The target is phosphopyruvate hydratase (enolase) from a eukaryote, the glycolytic enzyme that forms phosphoenolpyruvate; the chain used here may be one domain of it. The binder is a small protein of 63 residues.

Target sequence: MRLPVPCFNVINGGKHAGNVLPFQEFMIAPVKATSFTEALRMGAEVYAALKTIIKTKYGQDAVNVGDEGGFAPPIKHIDEPLPILMQAIEKAGHKDRFAICMDCAASEAYDADKKMYNMTFKNPEPTYVTGAQLQETYVKWASEYPIVSIEDPFNEDNFDEFTALTKALDGKAQIVGDDLTVTNVERVRVAIDQKCCNSLLLKINQIGSIT
Starting binder: RRRRRIRVRLRKLDDGRFELTLAGRVFIVDPDINADEKYRELLEVARELFPDSRLAITFDWFD

The site on the target combines a helix (F36, T37, L40, G43, A44, Y47), strand residues (C7, F8, N9, E25, M27, E151) and loops (M1 to P6, V65 to G70, L200 to L202). It is largely nonpolar, with acidic spots at E25 and E151. The starting binder lays strands 1, 2 and 4 and helix 1 against it. Structures and outcomes alike are computed, not measured: each change is judged by how a structure-prediction model rates the resulting interface. Whether any of these designs really binds is unknown.

In the starting template, R3 on strand 1 of the binder forms a salt bridge with the target's E151 and rests against V176. What does R3→L do? The variant ranks higher and becomes the template. L3 now sits against the target's L201. A nonpolar side chain probably suits that leucine, and the binder's R5 can still pair with E151.

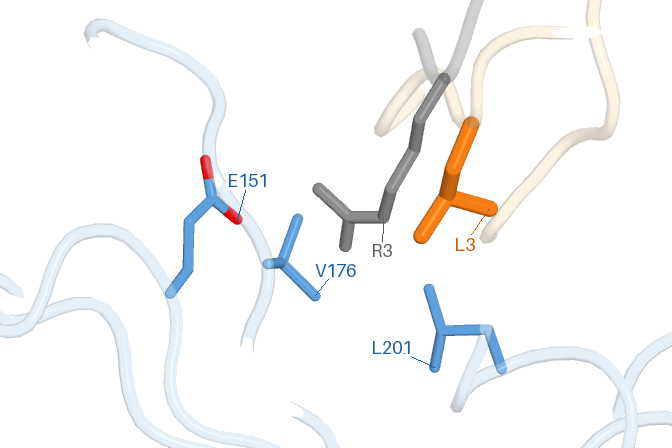
Close-up of R3→L, with the old side chain in gray, the new one in orange and the target's E151, V176 and L201 in blue. Here and below, any dashes link polar atoms that lie close in one sampled model; the description keeps to bonds found in a majority of the models.

Further along strand 1, R7 forms a salt bridge with the target's E25. How does R7→F fare? Predicted binding is reduced, so the template stays. F7 makes only slight contact with E25, while the binder's R5 picks up salt bridges to E25 and D103. Phenylalanine has no charge to offer E25, which is the likely cost.

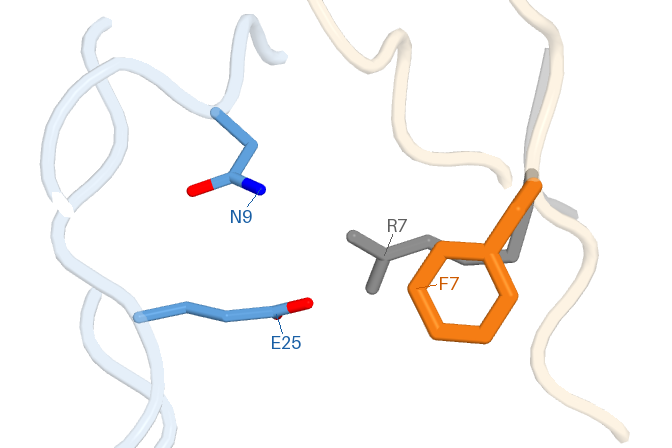
Close-up of R7→F, with the target's N9 and E25.

On helix 1 of the binder, D36 hydrogen-bonds to the target's T37 and to the backbone of F36 and T37. One turn on, R40 lies against the target's L3 and hydrogen-bonds to the backbone of T211. What if D36→I and R40→Q are made together? This variant is expected to be a much weaker binder, and the template is kept. I36 rests on T211, and Q40 on M1 and L3. An isoleucine side chain cannot form hydrogen bonds, which may explain much of the drop, though the two changes are not separated.

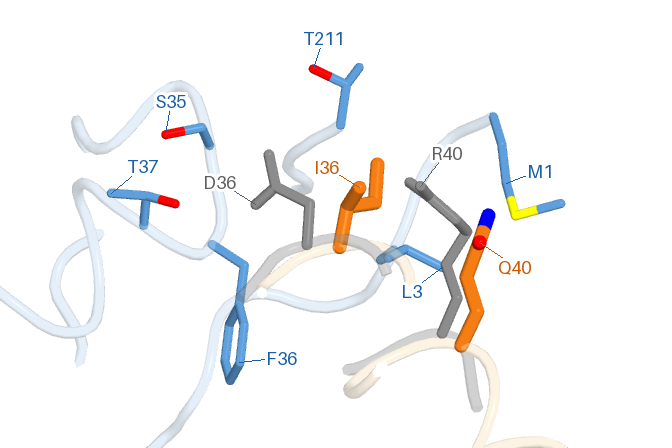
Close-up of D36→I and R40→Q, with the target's M1, L3, S35, F36, T37 and T211.

A35, also on helix 1, nestles against the target's F36 and T37. D63, in the loop at the binder's end, hydrogen-bonds to Y47 and forms a salt bridge with K51. Do A35→S and D63→E help as a pair? They are computed to be unfavorable, and the template is unchanged. S35 still meets F36 and its backbone hydrogen-bonds to T37; E63 keeps the salt bridge but not the bond to Y47. These contacts do not clearly account for the result.

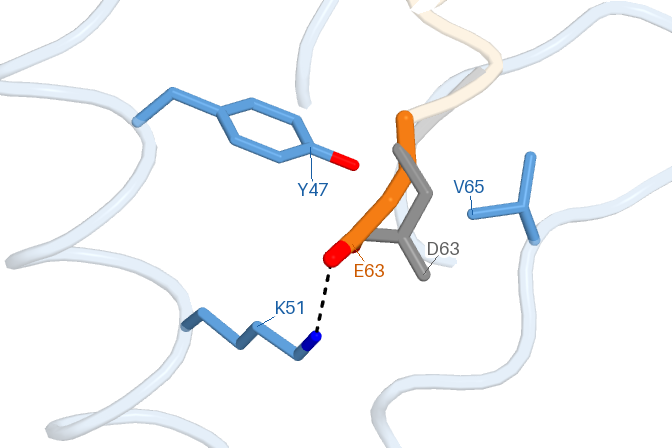
Close-up of D63→E, with the target's Y47, K51 and V65.

Return to D36, with its hydrogen bonds to F36 and T37, and R40, with its contacts to the target's L3 and T211. What happens with D36→Q and R40→T? The variant ranks lower and is set aside. Q36 lies against the target's L3 and T40 against M1, and the hydrogen bonds from both original side chains are gone. Glutamine is polar but lacks aspartate's charge, so polarity alone may not be enough at position 36.

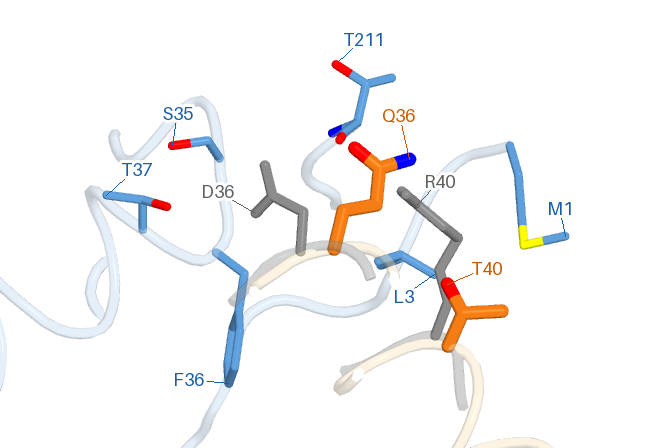
Close-up of D36→Q and R40→T, with the target's M1, L3, S35, F36, T37 and T211.

Now consider four changes at once. L10 on strand 1 covers the target's F8; R47 on helix 1 only grazes M1 and L3; T58 on strand 4 sits on M27; its neighbor F59 is buried against P6, F8 and F36 and pairs backbone to backbone with C7 and N9. What follows from L10→V, R47→E, T58→P and F59→N? Predicted binding is greatly reduced, and the template stands. The model no longer places the binder with any confidence, so there are no new contacts to read. Swapping a large aromatic for a small polar side chain among nonpolar residues is a plausible contributor, but no single change can be blamed.

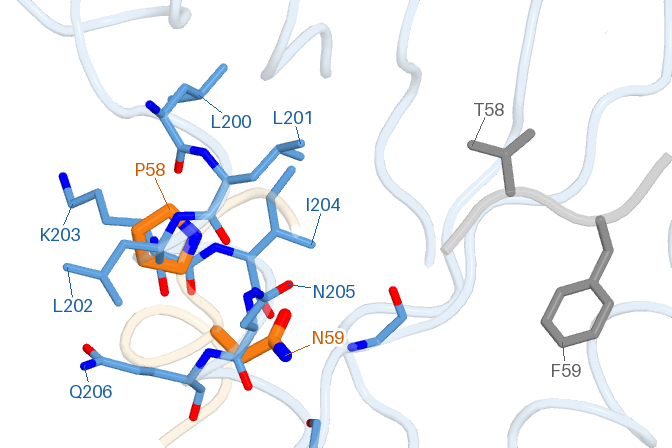
Close-up of T58→P and F59→N, laid onto the earlier design's pose, with the target's L3, V5, L200, L201, L202, K203, I204, N205 and Q206.

Another group centers on strand 4 of the binder. I57 rests on the target's P4 and pairs with C7 through the backbone; D60 hydrogen-bonds to N9, despite lying near the like-charged E25; W61 covers F8, G43, A44 and Y47 and pairs with G70 through the backbone. A35, on helix 1, still sits on F36 and T37. Can the interface take A35→P, I57→A, D60→F and W61→L? The variant ranks far lower and is not carried forward. The whole pose shifts: A57 makes little contact with C7, F60 leans on N9 and E68, and L61 keeps only Y47. Lost aromatic and nonpolar surface is a likely factor, shared among the changes.

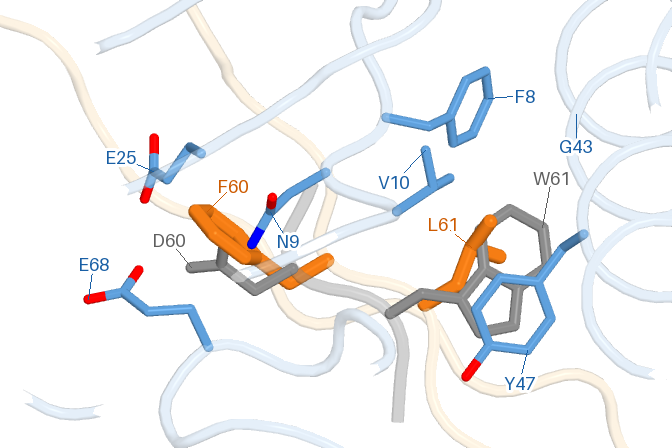
Close-up of D60→F and W61→L, with the target's F8, N9, V10, E25, G43, Y47 and E68.

T58, on strand 4, touches the target's M27, with the acidic E25 and E151 nearby. Would T58→R make use of them? It is expected to be a weaker binder, so the template remains. R58 does form salt bridges with both acids and still touches M27. Elsewhere, the binder's D36 loses its hydrogen bond to T37. The new contacts look agreeable on paper and do not explain the lower rank.

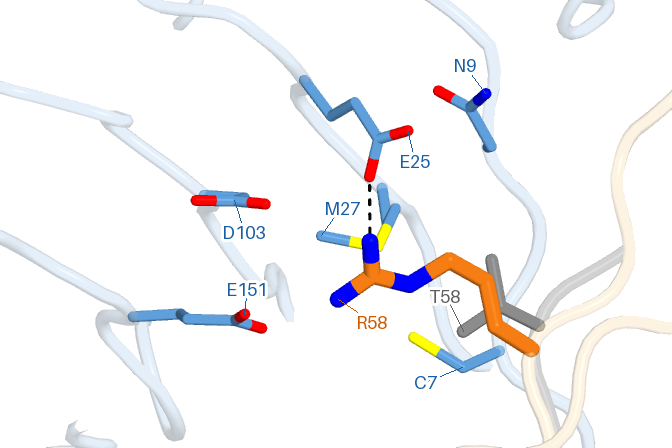
Close-up of T58→R, with the target's C7, N9, E25, M27, D103 and E151.

L10 covers the target's F8, and A35 fits against F36 and T37. What do the larger side chains of L10→Y and A35→L bring? Predicted binding falls sharply, and the template holds. The model settles on no reliable placement. Added bulk at closely packed positions may be the trouble, but the pair leaves open which change matters more.

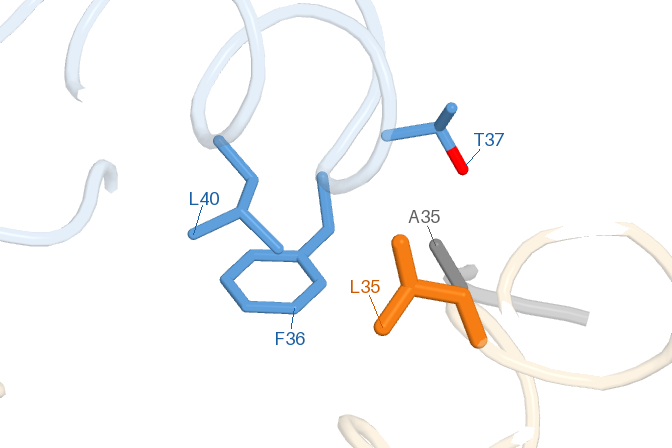
Close-up of A35→L, with the target's F36, T37 and L40.

R7 forms its salt bridge with the target's E25, while I57 rests on P4 and pairs with C7 through the backbone. How do R7→M and I57→L do together? They are computed to be unfavorable, and the template stays. M7 and L57 each make only faint contact, with E25 and C7 respectively. As with phenylalanine, methionine carries no charge for E25, although the change at I57 may share the cost.

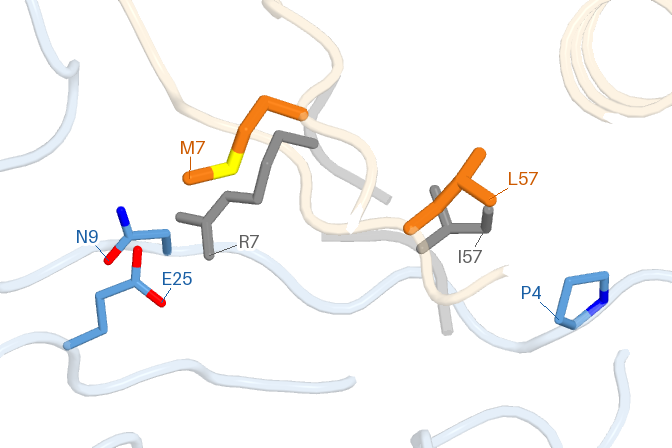
Close-up of R7→M and I57→L, with the target's P4, N9 and E25.

R5, on strand 1, lies on the target's M27 and forms a salt bridge with E151; L43, on helix 1, sits against L3 and P4. What is the effect of R5→Q with L43→V? Predicted binding is improved, and this variant is the new template. V43 keeps its hold on the target's L3 and P4, while Q5 only grazes E151. The contacts, which mostly show losses, do not explain the gain, and neither change can be credited alone.

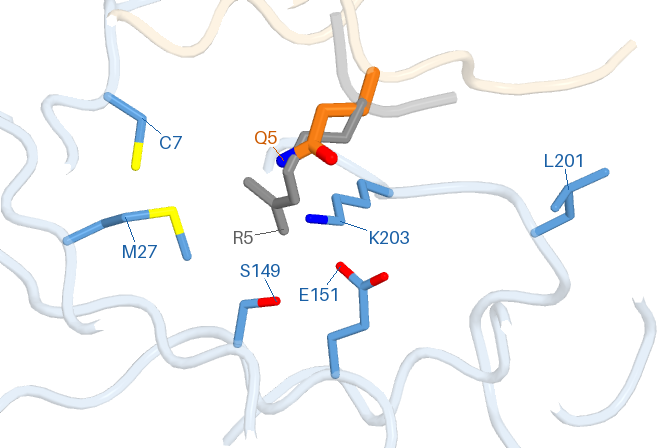
Close-up of R5→Q, with the target's C7, M27, S149, E151, L201 and K203.

W61 covers the target's F8, G43, A44 and Y47 and pairs with G70 through the backbone. Does W61→F, a smaller aromatic, matter? Predicted binding is essentially unchanged, so the template is kept. F61 still meets F8, A44 and Y47 and retains the backbone pairing. Its remaining aromatic surface probably suffices.

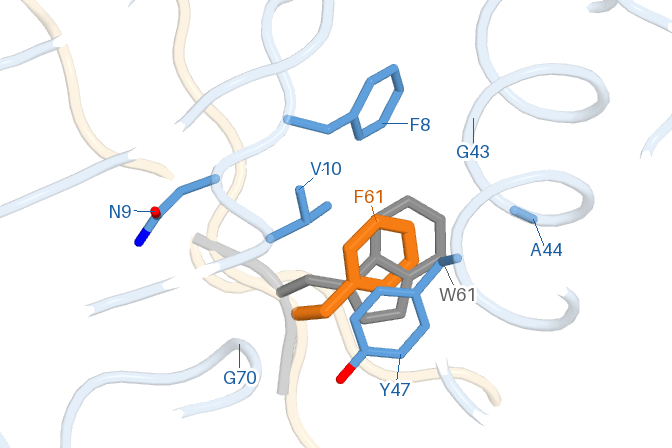
Close-up of W61→F, with the target's F8, N9, V10, G43, A44, Y47 and G70.

The binder's L3 now lies on the target's L202 and K203. Y39, on helix 1, touches the target's L3, F36 and I210 and hydrogen-bonds to the backbone of P4. What comes of L3→W and Y39→I? This is expected to be a far weaker binder, and the template does not move. W3 hydrogen-bonds to the backbone of L200 and spreads over L200, L201 and Q206, whereas I39 keeps only F36. Isoleucine cannot replace tyrosine's hydrogen bond, a probable part of the loss, though the tryptophan may contribute.

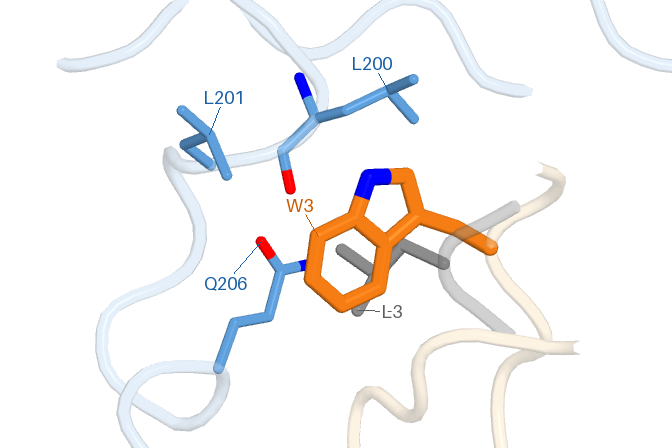
Close-up of L3→W, with the old binder laid onto the new pose and the target's L200, L201 and Q206.

A35 sits on the target's F36 and T37; D60 hydrogen-bonds to N9 close to the acidic E25. Is it useful to make A35→T and D60→Y, removing that like charge? The variant ranks far lower, and the template survives. The binder has no dependable predicted placement. Both new side chains are bulkier, which may be hard to fit, but their effects cannot be told apart.

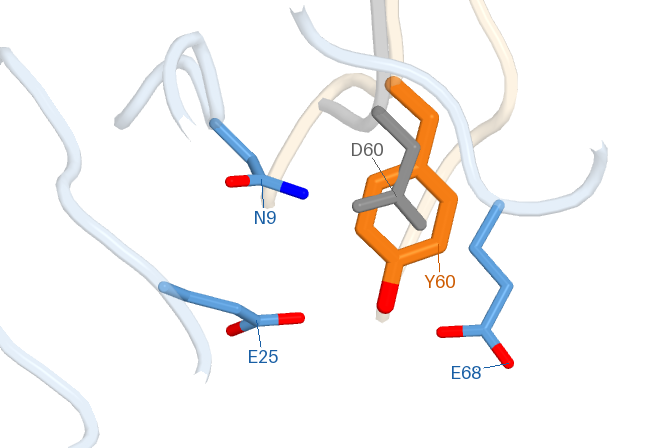
Close-up of D60→Y, laid onto the earlier design's pose, with the target's N9, E25 and E68.

F18, on strand 2, rests on the target's L40, and W61 makes its usual contacts with F8, G43, A44 and Y47. What if F18→V joins W61→F? The model sees no real difference, and the template stays. V18 has only a light touch on L40, while F61 again keeps F8, A44, Y47 and the backbone pairing with G70. The smaller side chain at 18 appears tolerable in this pairing.

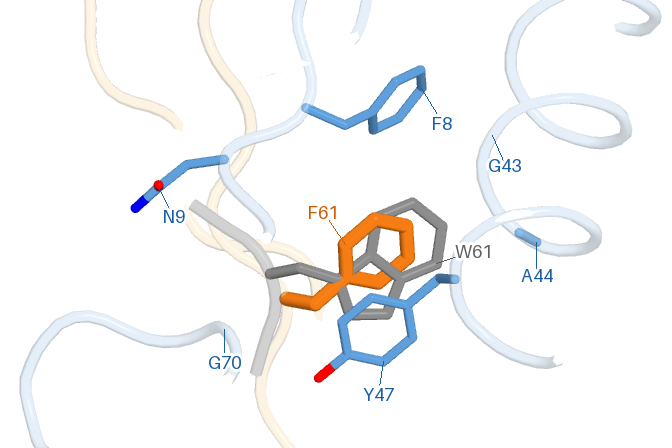
Close-up of W61→F, with the target's F8, N9, G43, A44, Y47 and G70.

Four more positions change together. R2, in the leading loop, has no steady contact with the target; F18 rests on L40; L20, on strand 2, rests on F36; D63 only brushes Y47, K51 and V65. What do R2→K, F18→Y, L20→F and D63→Q achieve? The variant ranks higher and becomes the template. K2 still finds no steady partner, Y18 stays on L40, and Q63 only skims Y47. F20 now reaches L40 as well as F36, so its larger aromatic surface may help, but the gain belongs to the group.

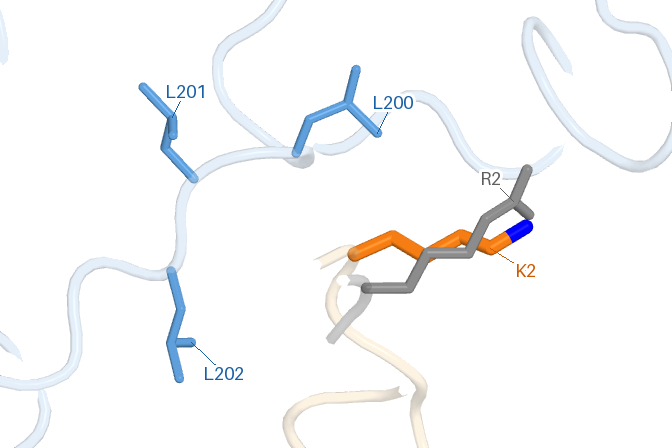
Close-up of R2→K, with the target's L200, L201 and L202.

That last variant is the best design overall, and it is predicted to be a far stronger binder than the starting one.

Final binder: RKLRQIRVRLRKLDDGRYEFTLAGRVFIVDPDINADEKYRELVEVARELFPDSRLAITFDWFQ

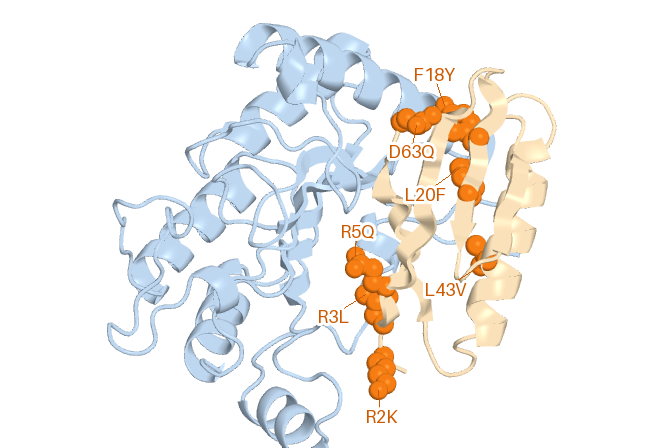
The whole final complex, with the target in pale blue, the binder in pale orange and the side chains that differ from the start as orange spheres.

What, then, does this target want from a binder? The predictions favor a nonpolar and aromatic face with a few well-placed polar contacts. On strand 4, I57 and F59 line P4, P6, F8 and F36 while pairing with the target's backbone; replacements there always ranked lower, though always in company. Position 61 wants an aromatic: phenylalanine does as well as tryptophan, while leucine appeared only in a much weaker group. On strand 2, 18 and 20 suit side chains that cover L40 and F36, with 18 fairly tolerant.

On helix 1, A35 is best left small, since serine, proline, leucine and threonine all appeared in lower-ranked variants, never alone. D36 and Y39 seem valuable for their hydrogen bonds, again with some doubt because their neighbors or partners changed too. On strand 1, position 7 calls for a positive charge facing E25, whereas position 3 favors leucine over arginine. D60 is best kept, as large aromatics there came only with steep predicted losses.

What should be avoided is bulk at tight positions, uncharged side chains opposite E25, and charge added for its own sake: T58→R gained salt bridges and still ranked lower. The changes at 5 and 43, and at 2, 18, 20 and 63, came in favorable groups, so their separate worth remains open.